# Fitting an antibody to aromatic rings and an acidic loop

Aromatic rings on a protein surface need close nonpolar cover, while carboxylates give up their water only for a good polar partner. A site on an MbcA/ParS/Xre antitoxin family protein from an unclassified Marinifilum poses both problems, with hydrophobic helical faces beside an aspartate-rich loop. The binder here is an antibody Fv. All structures and binding effects below are computed estimates, and none has been checked by experiment.

Target sequence: MKQDENKTIDDPTPEDLLVKGVELFGSKVKFDHWMNCPNSFLGEIKPYYLMFESGGIKKIYDELIRLEYGVFR

Starting antibody: VH: DVQLQESGPSLVKPSQTLSLTCSVTGDSISNEFWSWIRKFPGNRLEYMGYVKSEGKKYYNPSLKSRISITRDTSKNQYYLDLNSVTTEDTATYYCANELGVYWGQGTLVTVSA VL: DIVLTQSPATLSVTPGNSVSLSCRASQSVLRFGHWYQQKSHESPRLLIKATFLLNSGIPSRFSGSGSGTDFTLSINSVETEDFGMYFCQQTLTSPYTFGGGTKLEIK

Predicted structure:
């Protein structure tokens, strides 16, 4: 019932994105695909574009957290 | 625009501590991960580590416990301390943000007796 | 550590011709591969991010392709200001690592 690894990171790194993405999608390949697809919750751009913007990694990480809780739009 | 500038000594004796400062303008250092990278003679680049916020740091294991990267948000500066240097630490030292969008001009540090 | 191997080590080209520079990773870096240019007496300059994204202010003759274990920097119609060193980098897994470089020189 309760998951042992339910935490949120305030200052995520690219490696934190990888760990969370693989947990959520089940593989690096699926995480890479998600990172390479335009995302309506991130302004209809690919998450790979956001990585290099100030605060962009945090926005991507927060979206992964939102998906983990099953909240979709 | 974000700008970075390294400062510090150009010559350090073996066994001493190499201390460098990176001064950042155009953005607050609390908004990014800030890193140190060095380039050895012969064009080999090494990523030394980064700091973001208090308690969020990374150091390359190759530097073991010799390295410390700290920051001072009131001065908008971050720092490199590399202990117990040898001639093998002679390199050009760069400050940069984590993903390499912004770089300083680099500073050559020579370690010799 | 992820080892990045660049080839060729040196590439001689006549201005106006096109070239491709290769980076091979010892394990997949997905699209967390990047390309830098470094000219004499300058700092590295980010050209291509995430294997395919052109960095702001970089001429469109530069492009990137590939992912995983093999990614490529292409320069269409090389100009005289393009000569210098080129490095690939991975930022998927710590420690971040760089390739050994490719020197682009005039033929």
């Amino acid at each position: 019932m309760k998951q042992d690894e339910n935490k949120t990171i305030d200052d995520p790194t690219p490696e934190d994105l990888l760990v969370k993405g693989v947990e959520l999608f089940g593989s690096k390949v699926k995480f890479d695909h998600w990172m390479n697809c335009p995302n309506s919750f991130l302004g209809e751009i690919k998450p790979y574009y956001l990585m290099f913007e100030s605060g962009g990694i945090k926005k991507i990480y927060d979206e992964l957290i939102r998906l983990e809780y099953g909240v979709f739009r | 625009d974000v700008q970075l500038q390294e400062s510090g000594p150009s010559l350090v004796k073996p066994s001493q501590t190499l201390s460098l400062t990176c001064s950042v303008t155009g953005d607050s250092i609390s908004n990014e991960f800030w890193s140190w990278i060095r380039k050895f003679p012969g064009n080999r680049l090494e990523y030394m580590g980064y700091v973001k916020s208090e308690g969020k740091k990374y150091y390359n294991p190759s530097l073991k416990s010799r390295i410390s990267i700290t920051r001072d948000t009131s001065k908008n500066q971050y720092y490199l301390d590399l202990n117990s240097v040898t001639t093998e630490d002679t390199a050009t030292y760069y400050c940069a943000n984590e993903l390499g969008v912004y770089w300083g001009q680099g500073t050559l540090v020579t370690v010799s007796a | 550590d992820i080892v990045l191997t660049q080839s060729p080590a040196t590439l001689s080209v006549t201005p106006g011709n096109s070239v491709s520079l290769s980076c091979r990773a010892s394990q997949s870096v997905l699209r967390f591969g990047h390309w830098y240019q470094q000219k004499s007496h300058e700092s590295p300059r980010l050209l291509i991010k995430a294997t395919f994204l052109l960095n702001s202010g970089i001429p469109s003759r530069f492009s990137g392709s590939g992912s995983g274990t093999d990614f490529t920097l292409s320069i269409n119609s090389v100009e005289t200001e393009d000569f210098g060193m080129y490095f690939c980098q991975q930022t998927l897994t710590s420690p971040y690592t760089f390739g050994g470089g490719t020197k682009l020189e005039i033929k």

Numbering runs sequentially along each chain, without an antibody numbering scheme. Each variant is built on and compared with the reference, the best design up to that point.

At the start, heavy-chain Lys52 and Lys56 face the target's acidic residues Asp11 and Asp16. Heavy-chain Leu99 lies against the target's Met51 and Phe52, while the light chain surrounds the target's Tyr48.

## The third loops and light-chain CDR1

Heavy-chain E98T + light-chain S94I is inferior to the reference by the score. Originally, Glu98 grazes the target's Thr13 and Pro14, and Ser94 grazes its Glu15. The antibody now sits differently, with Thr98 against target Phe52 and Ile94 lacking a steady partner. With two replacements and a changed pose, neither can be blamed alone.

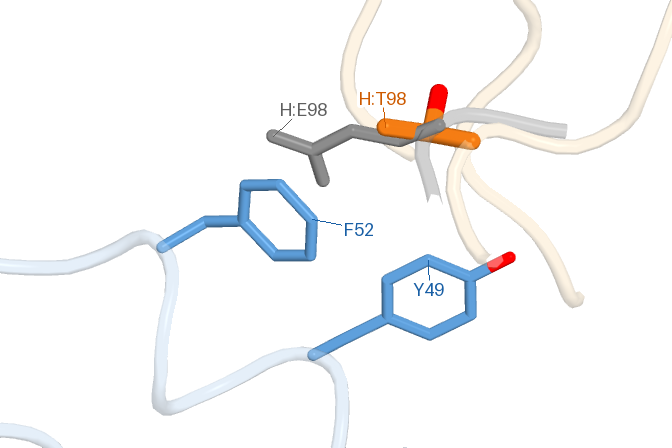
Heavy-chain E98T near target Tyr49 and Phe52, with the old binder laid onto the new pose; close-ups show the old side chain in gray, the new in orange and target residues in blue. Each close-up shows one of several predicted models, with close polar atoms joined by dashes; the text follows the consensus of the predictions, so the two can differ.

Light-chain R31Y is far inferior by the score. Arg31 rests against the target's Asn36 and Tyr48, whereas the tyrosine variant cannot be placed reliably on the target. Arginine's flexible stem and polar tip may suit these mixed neighbors better than a rigid ring does.

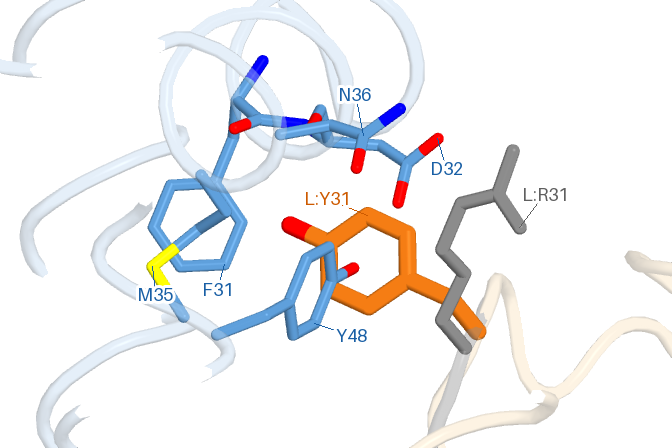
Light-chain R31Y, laid onto the earlier pose, near target Asp32, Asn36 and Tyr48.

The score also rates light-chain L30A + Y96E as far inferior. Leu30 lies along the target's Lys28 and Asp32, and Tyr96 just reaches its Pro14. No dependable pose emerges for the variant. Alanine removes nonpolar surface and glutamate brings negative charge toward an acidic region, so either could contribute.

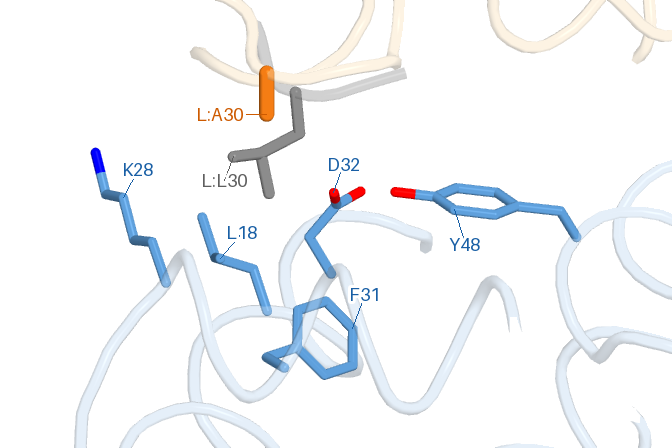
Light-chain L30A, laid onto the earlier pose, near target Lys28, Phe31 and Asp32.

Light-chain F32Y + Y96F, which adds a hydroxyl to one ring and removes it from another, is far inferior by the score. Phe32 nestles among the target's Pro14, Phe31, Tyr48 and Met51, and the variant's placement is uncertain. A hydroxyl may be unwelcome in that greasy pocket, though the change at light-chain 96 could also matter.

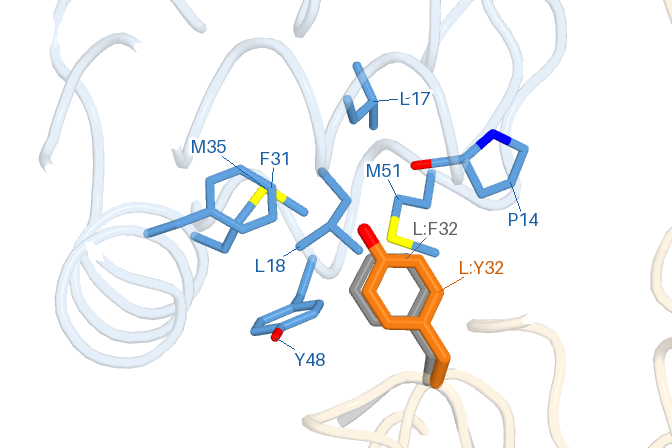
Light-chain F32Y, laid onto the earlier pose, among target Pro14, Phe31, Tyr48 and Met51.

With light-chain Y96L, the score is about level, and the starting design remains the reference. Tyr96 only skims the target's Pro14, while Leu96 meets Val71 and Phe72 near the target's C-terminus. Because this is a different pose, the tie does not show that leucine suits the original site.

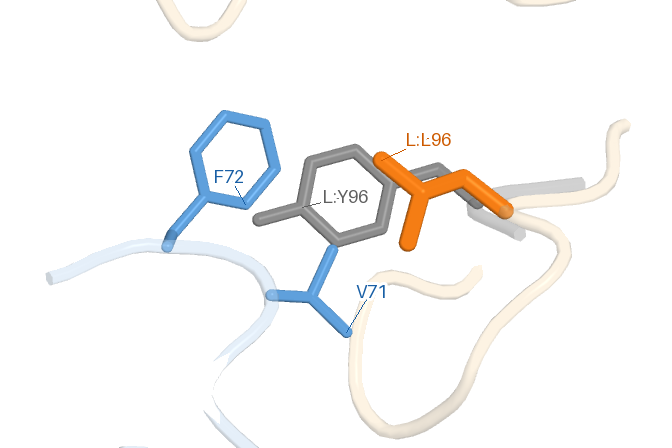
Light-chain Y96L beside target Val71 and Phe72, with the old binder laid onto the new pose.

## The heavy chain, from the acidic loop to the helices

Heavy-chain K56N is far inferior by the score. Lys56 lies against the target's Asp11, hydrogen-bonds to its backbone and forms a salt bridge with Asp16. The asparagine variant has no trustworthy pose. A short, neutral amide probably lacks the reach and charge to serve both aspartates.

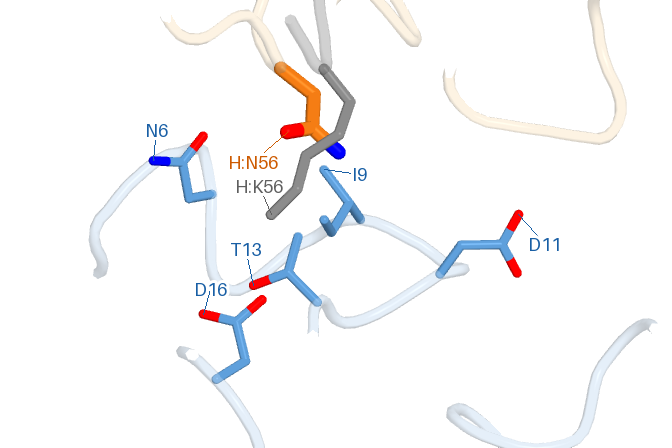
Heavy-chain K56N near target Asp11, Thr13 and Asp16.

Heavy-chain L99M is far superior by the score and becomes the reference. Leu99 touches the target's Met51 and Phe52; Met99 keeps Phe52 and reaches Ile57. Elsewhere, light-chain Leu46 gains contact with target Phe52, and light-chain Lys49 with target Tyr49. The unbranched, flexible methionine seems to follow this hydrophobic surface better, perhaps letting both chains settle around it.

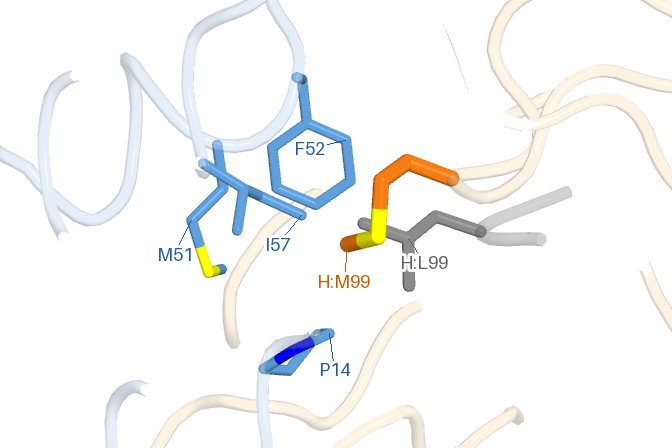
Heavy-chain L99M with target Met51, Phe52 and Ile57.

## Around the target's Tyr48

By the score, light-chain F52Y is superior, and it is carried forward alongside heavy-chain Met99. Light-chain Phe52 touches the target's Lys46 and Tyr48 in the starting design but has no steady partner in the current reference. Tyr52 lies against target Asn36 and hydrogen-bonds to both Asn36 and Lys46. The added hydroxyl likely gives an underused ring a role on this polar rim.

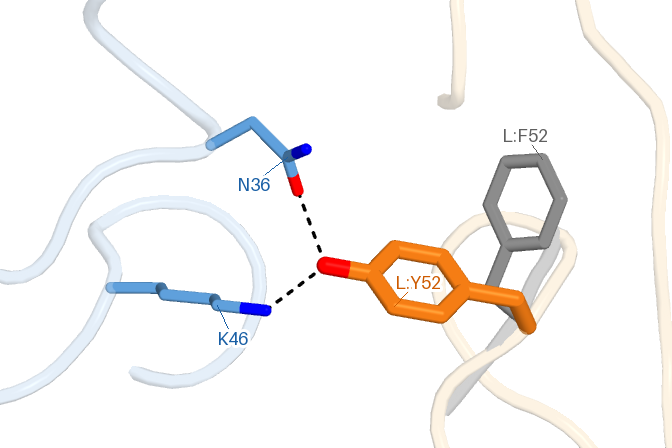
Light-chain F52Y with target Asn36 and Lys46.

Light-chain F32V proves far inferior by the score. In the reference, Phe32 contacts the target's Pro14, Phe31, Met35, Tyr48 and Met51, and valine keeps only Met51. Heavy-chain Met99 also loses target Ile57 and Met51, which it touches in this reference, and heavy-chain Val101 loses target Phe52. New light-chain contacts elsewhere do not compensate. Valine appears too small to fill the pocket, however hydrophobic it is.

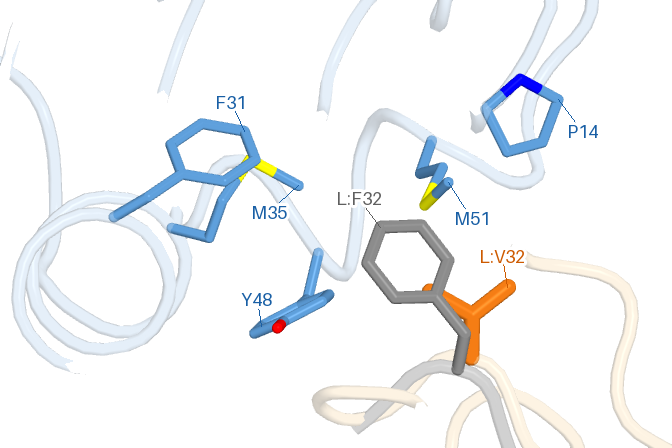
Light-chain F32V among target Pro14, Phe31, Met35, Tyr48 and Met51.

Heavy-chain S53K + light-chain A50T is likewise far inferior by the score. Ser53 hardly reaches the target's Asp11, while Lys53 lies against it and makes a backbone hydrogen bond. Thr50 keeps alanine's contact with target Tyr48 and adds Phe52.

However, heavy-chain Lys52 trades its salt bridge with Asp11 for a hydrogen bond to that residue's backbone. Heavy-chain Met99 loses target Met51, and light-chain Leu53 loses target Tyr48. The larger side chains may displace their neighbors, but the contacts do not clearly explain so large a drop.

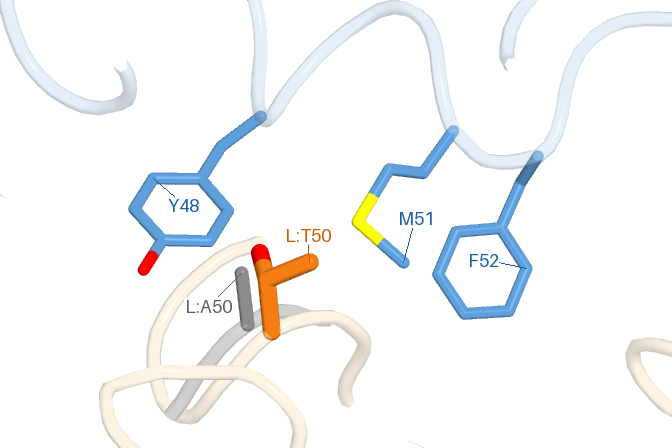
Light-chain A50T with target Tyr48, Met51 and Phe52.

## The flanks and center of the site

For light-chain L30Q, the score is far inferior. Leu30 now rests on the target's Phe31 and Asp32, and with glutamine no convincing pose is found. Glutamine is similar in size but polar, which suggests that this position needs nonpolar bulk. That reading also fits the earlier variant containing alanine here.

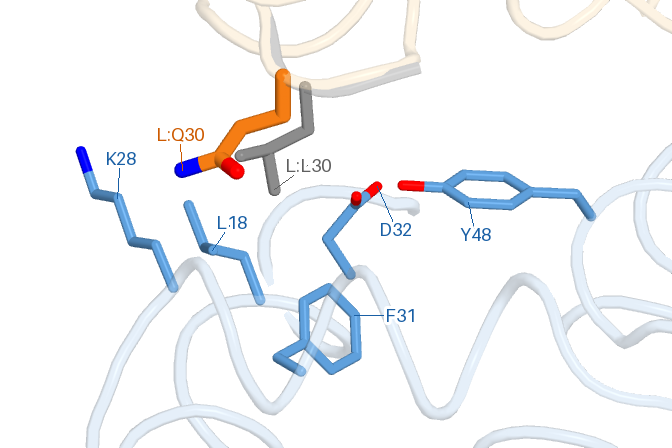
Light-chain L30Q, laid onto the earlier pose, near target Lys28, Phe31 and Asp32.

Heavy-chain K52N comes out far inferior by the score. Lys52 lies along the target's Asp11 and forms a salt bridge with it, while the asparagine variant cannot be positioned with confidence. As at heavy-chain 56, the acidic loop appears to favor lysine's length, its charge or both.

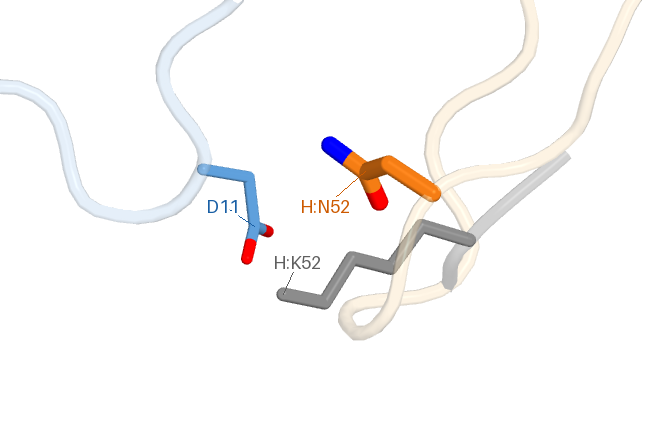
Heavy-chain K52N, laid onto the earlier pose, beside target Asp11.

Heavy-chain M99Y + light-chain F32Y is far inferior by the score. Tyr99 retains methionine's partners and adds the target's Pro14, but Tyr32 holds only target Tyr48 and Met51, giving up Pro14, Phe31 and Met35. Heavy-chain Val101 and light-chain Leu30 lose their contacts with target Phe52 and Phe31, respectively, and new hydrogen bonds at the edges do not make up the difference. Both variants containing Tyr32 fare poorly, consistent with a pocket that disfavors a hydroxyl, though neither isolates it.

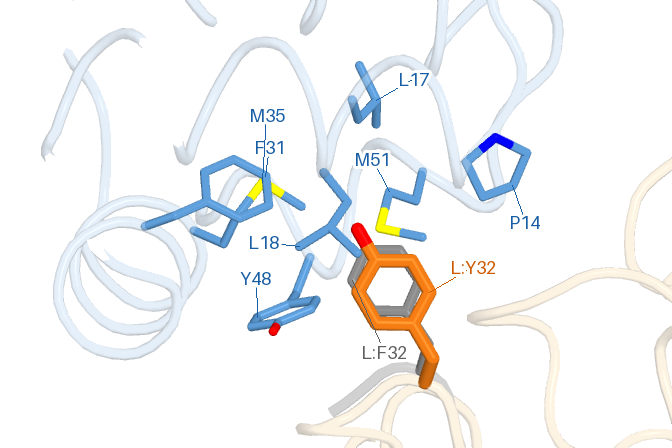
Light-chain F32Y among target Pro14, Phe31, Met35, Tyr48 and Met51.

The score finds light-chain L53S far inferior. Leu53 spans the target's Tyr48 and Tyr49, while serine touches only Tyr49. Light-chain Tyr52 loses its hold on target Asn36, and light-chain Lys49 leaves target Tyr49. Light-chain Arg31 gains a hydrogen bond to Asn36 but comes close to the like charge of target Lys46. Leucine probably both covers the rings and keeps its neighbors in position.

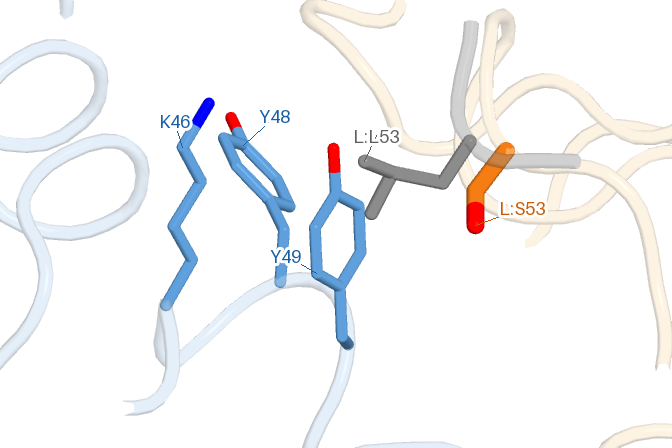
Light-chain L53S with target Lys46, Tyr48 and Tyr49.

Heavy-chain E54N + light-chain L92I is superior by the score and becomes the reference. Glu54 has no steady target contact, whereas Asn54 hydrogen-bonds to the target's Asp10 and Asp11 and lies against Asp11. Ile92 touches target Leu18, as leucine does. Light-chain Ser94 gains a backbone hydrogen bond with target Glu15, and light-chain Leu30 regains target Lys28.

Heavy-chain Met99 loses target Met51, and heavy-chain Lys52 exchanges its Asp11 salt bridge for a hydrogen bond to the backbone. Both shifts also occur with heavy-chain S53K + light-chain A50T, so they alone do not decide an outcome. Replacing a carboxylate with an amide beside the aspartates is a plausible source of the gain, but the two replacements are not tested separately.

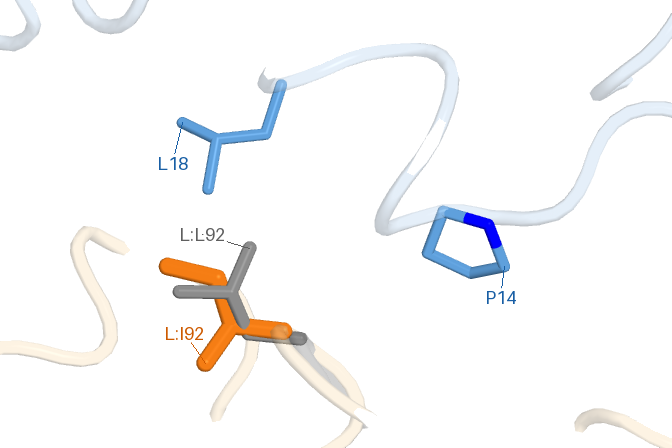
Light-chain L92I with target Pro14 and Leu18.

## The whole interface

The best design carries heavy-chain E54N + L99M and light-chain F52Y + L92I. It is far superior to the start by the score, and its interface is predicted with confidence.

Final antibody: VH: DVQLQESGPSLVKPSQTLSLTCSVTGDSISNEFWSWIRKFPGNRLEYMGYVKSNGKKYYNPSLKSRISITRDTSKNQYYLDLNSVTTEDTATYYCANEMGVYWGQGTLVTVSA VL: DIVLTQSPATLSVTPGNSVSLSCRASQSVLRFGHWYQQKSHESPRLLIKATYLLNSGIPSRFSGSGSGTDFTLSINSVETEDFGMYFCQQTITSPYTFGGGTKLEIK

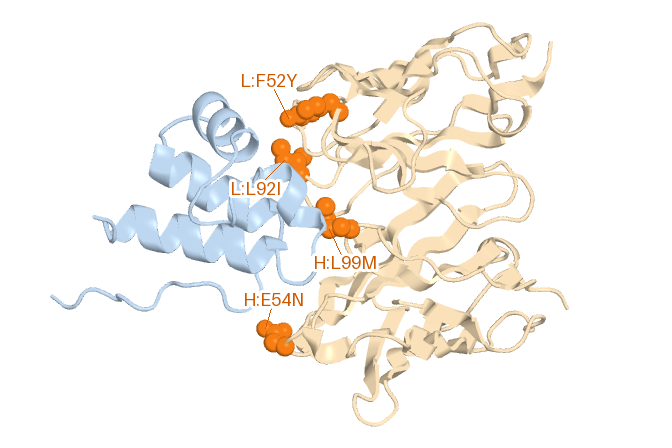
The final complex, with the target in pale blue, the binder in pale orange and side chains that differ from the start as orange spheres.

The predictions favor closely fitted nonpolar side chains on the target's helices. Light-chain Phe32 fills the pocket formed by target Pro14, Phe31, Met35, Tyr48 and Met51, and flexible heavy-chain Met99 reaches target Phe52 and Ile57. Light-chain Leu30 covers target Phe31, while light-chain Leu53 covers target Tyr48 and Tyr49.

At the rim, the models favor side chains that can both pack and hydrogen-bond: light-chain Arg31 by target Asn36 and Tyr48, and light-chain Tyr52 by target Asn36 and Lys46. For the acidic loop, they favor lysine at heavy-chain 52 and, less certainly, a neutral amide at 54. Lysine is also preferred to asparagine at heavy-chain 56, although it is not among the final design's contacts.

The changes the predictions discourage are smaller or more polar residues at light-chain 30, 32 and 53, tyrosine at light-chain 31, and asparagine in place of either of those heavy-chain lysines.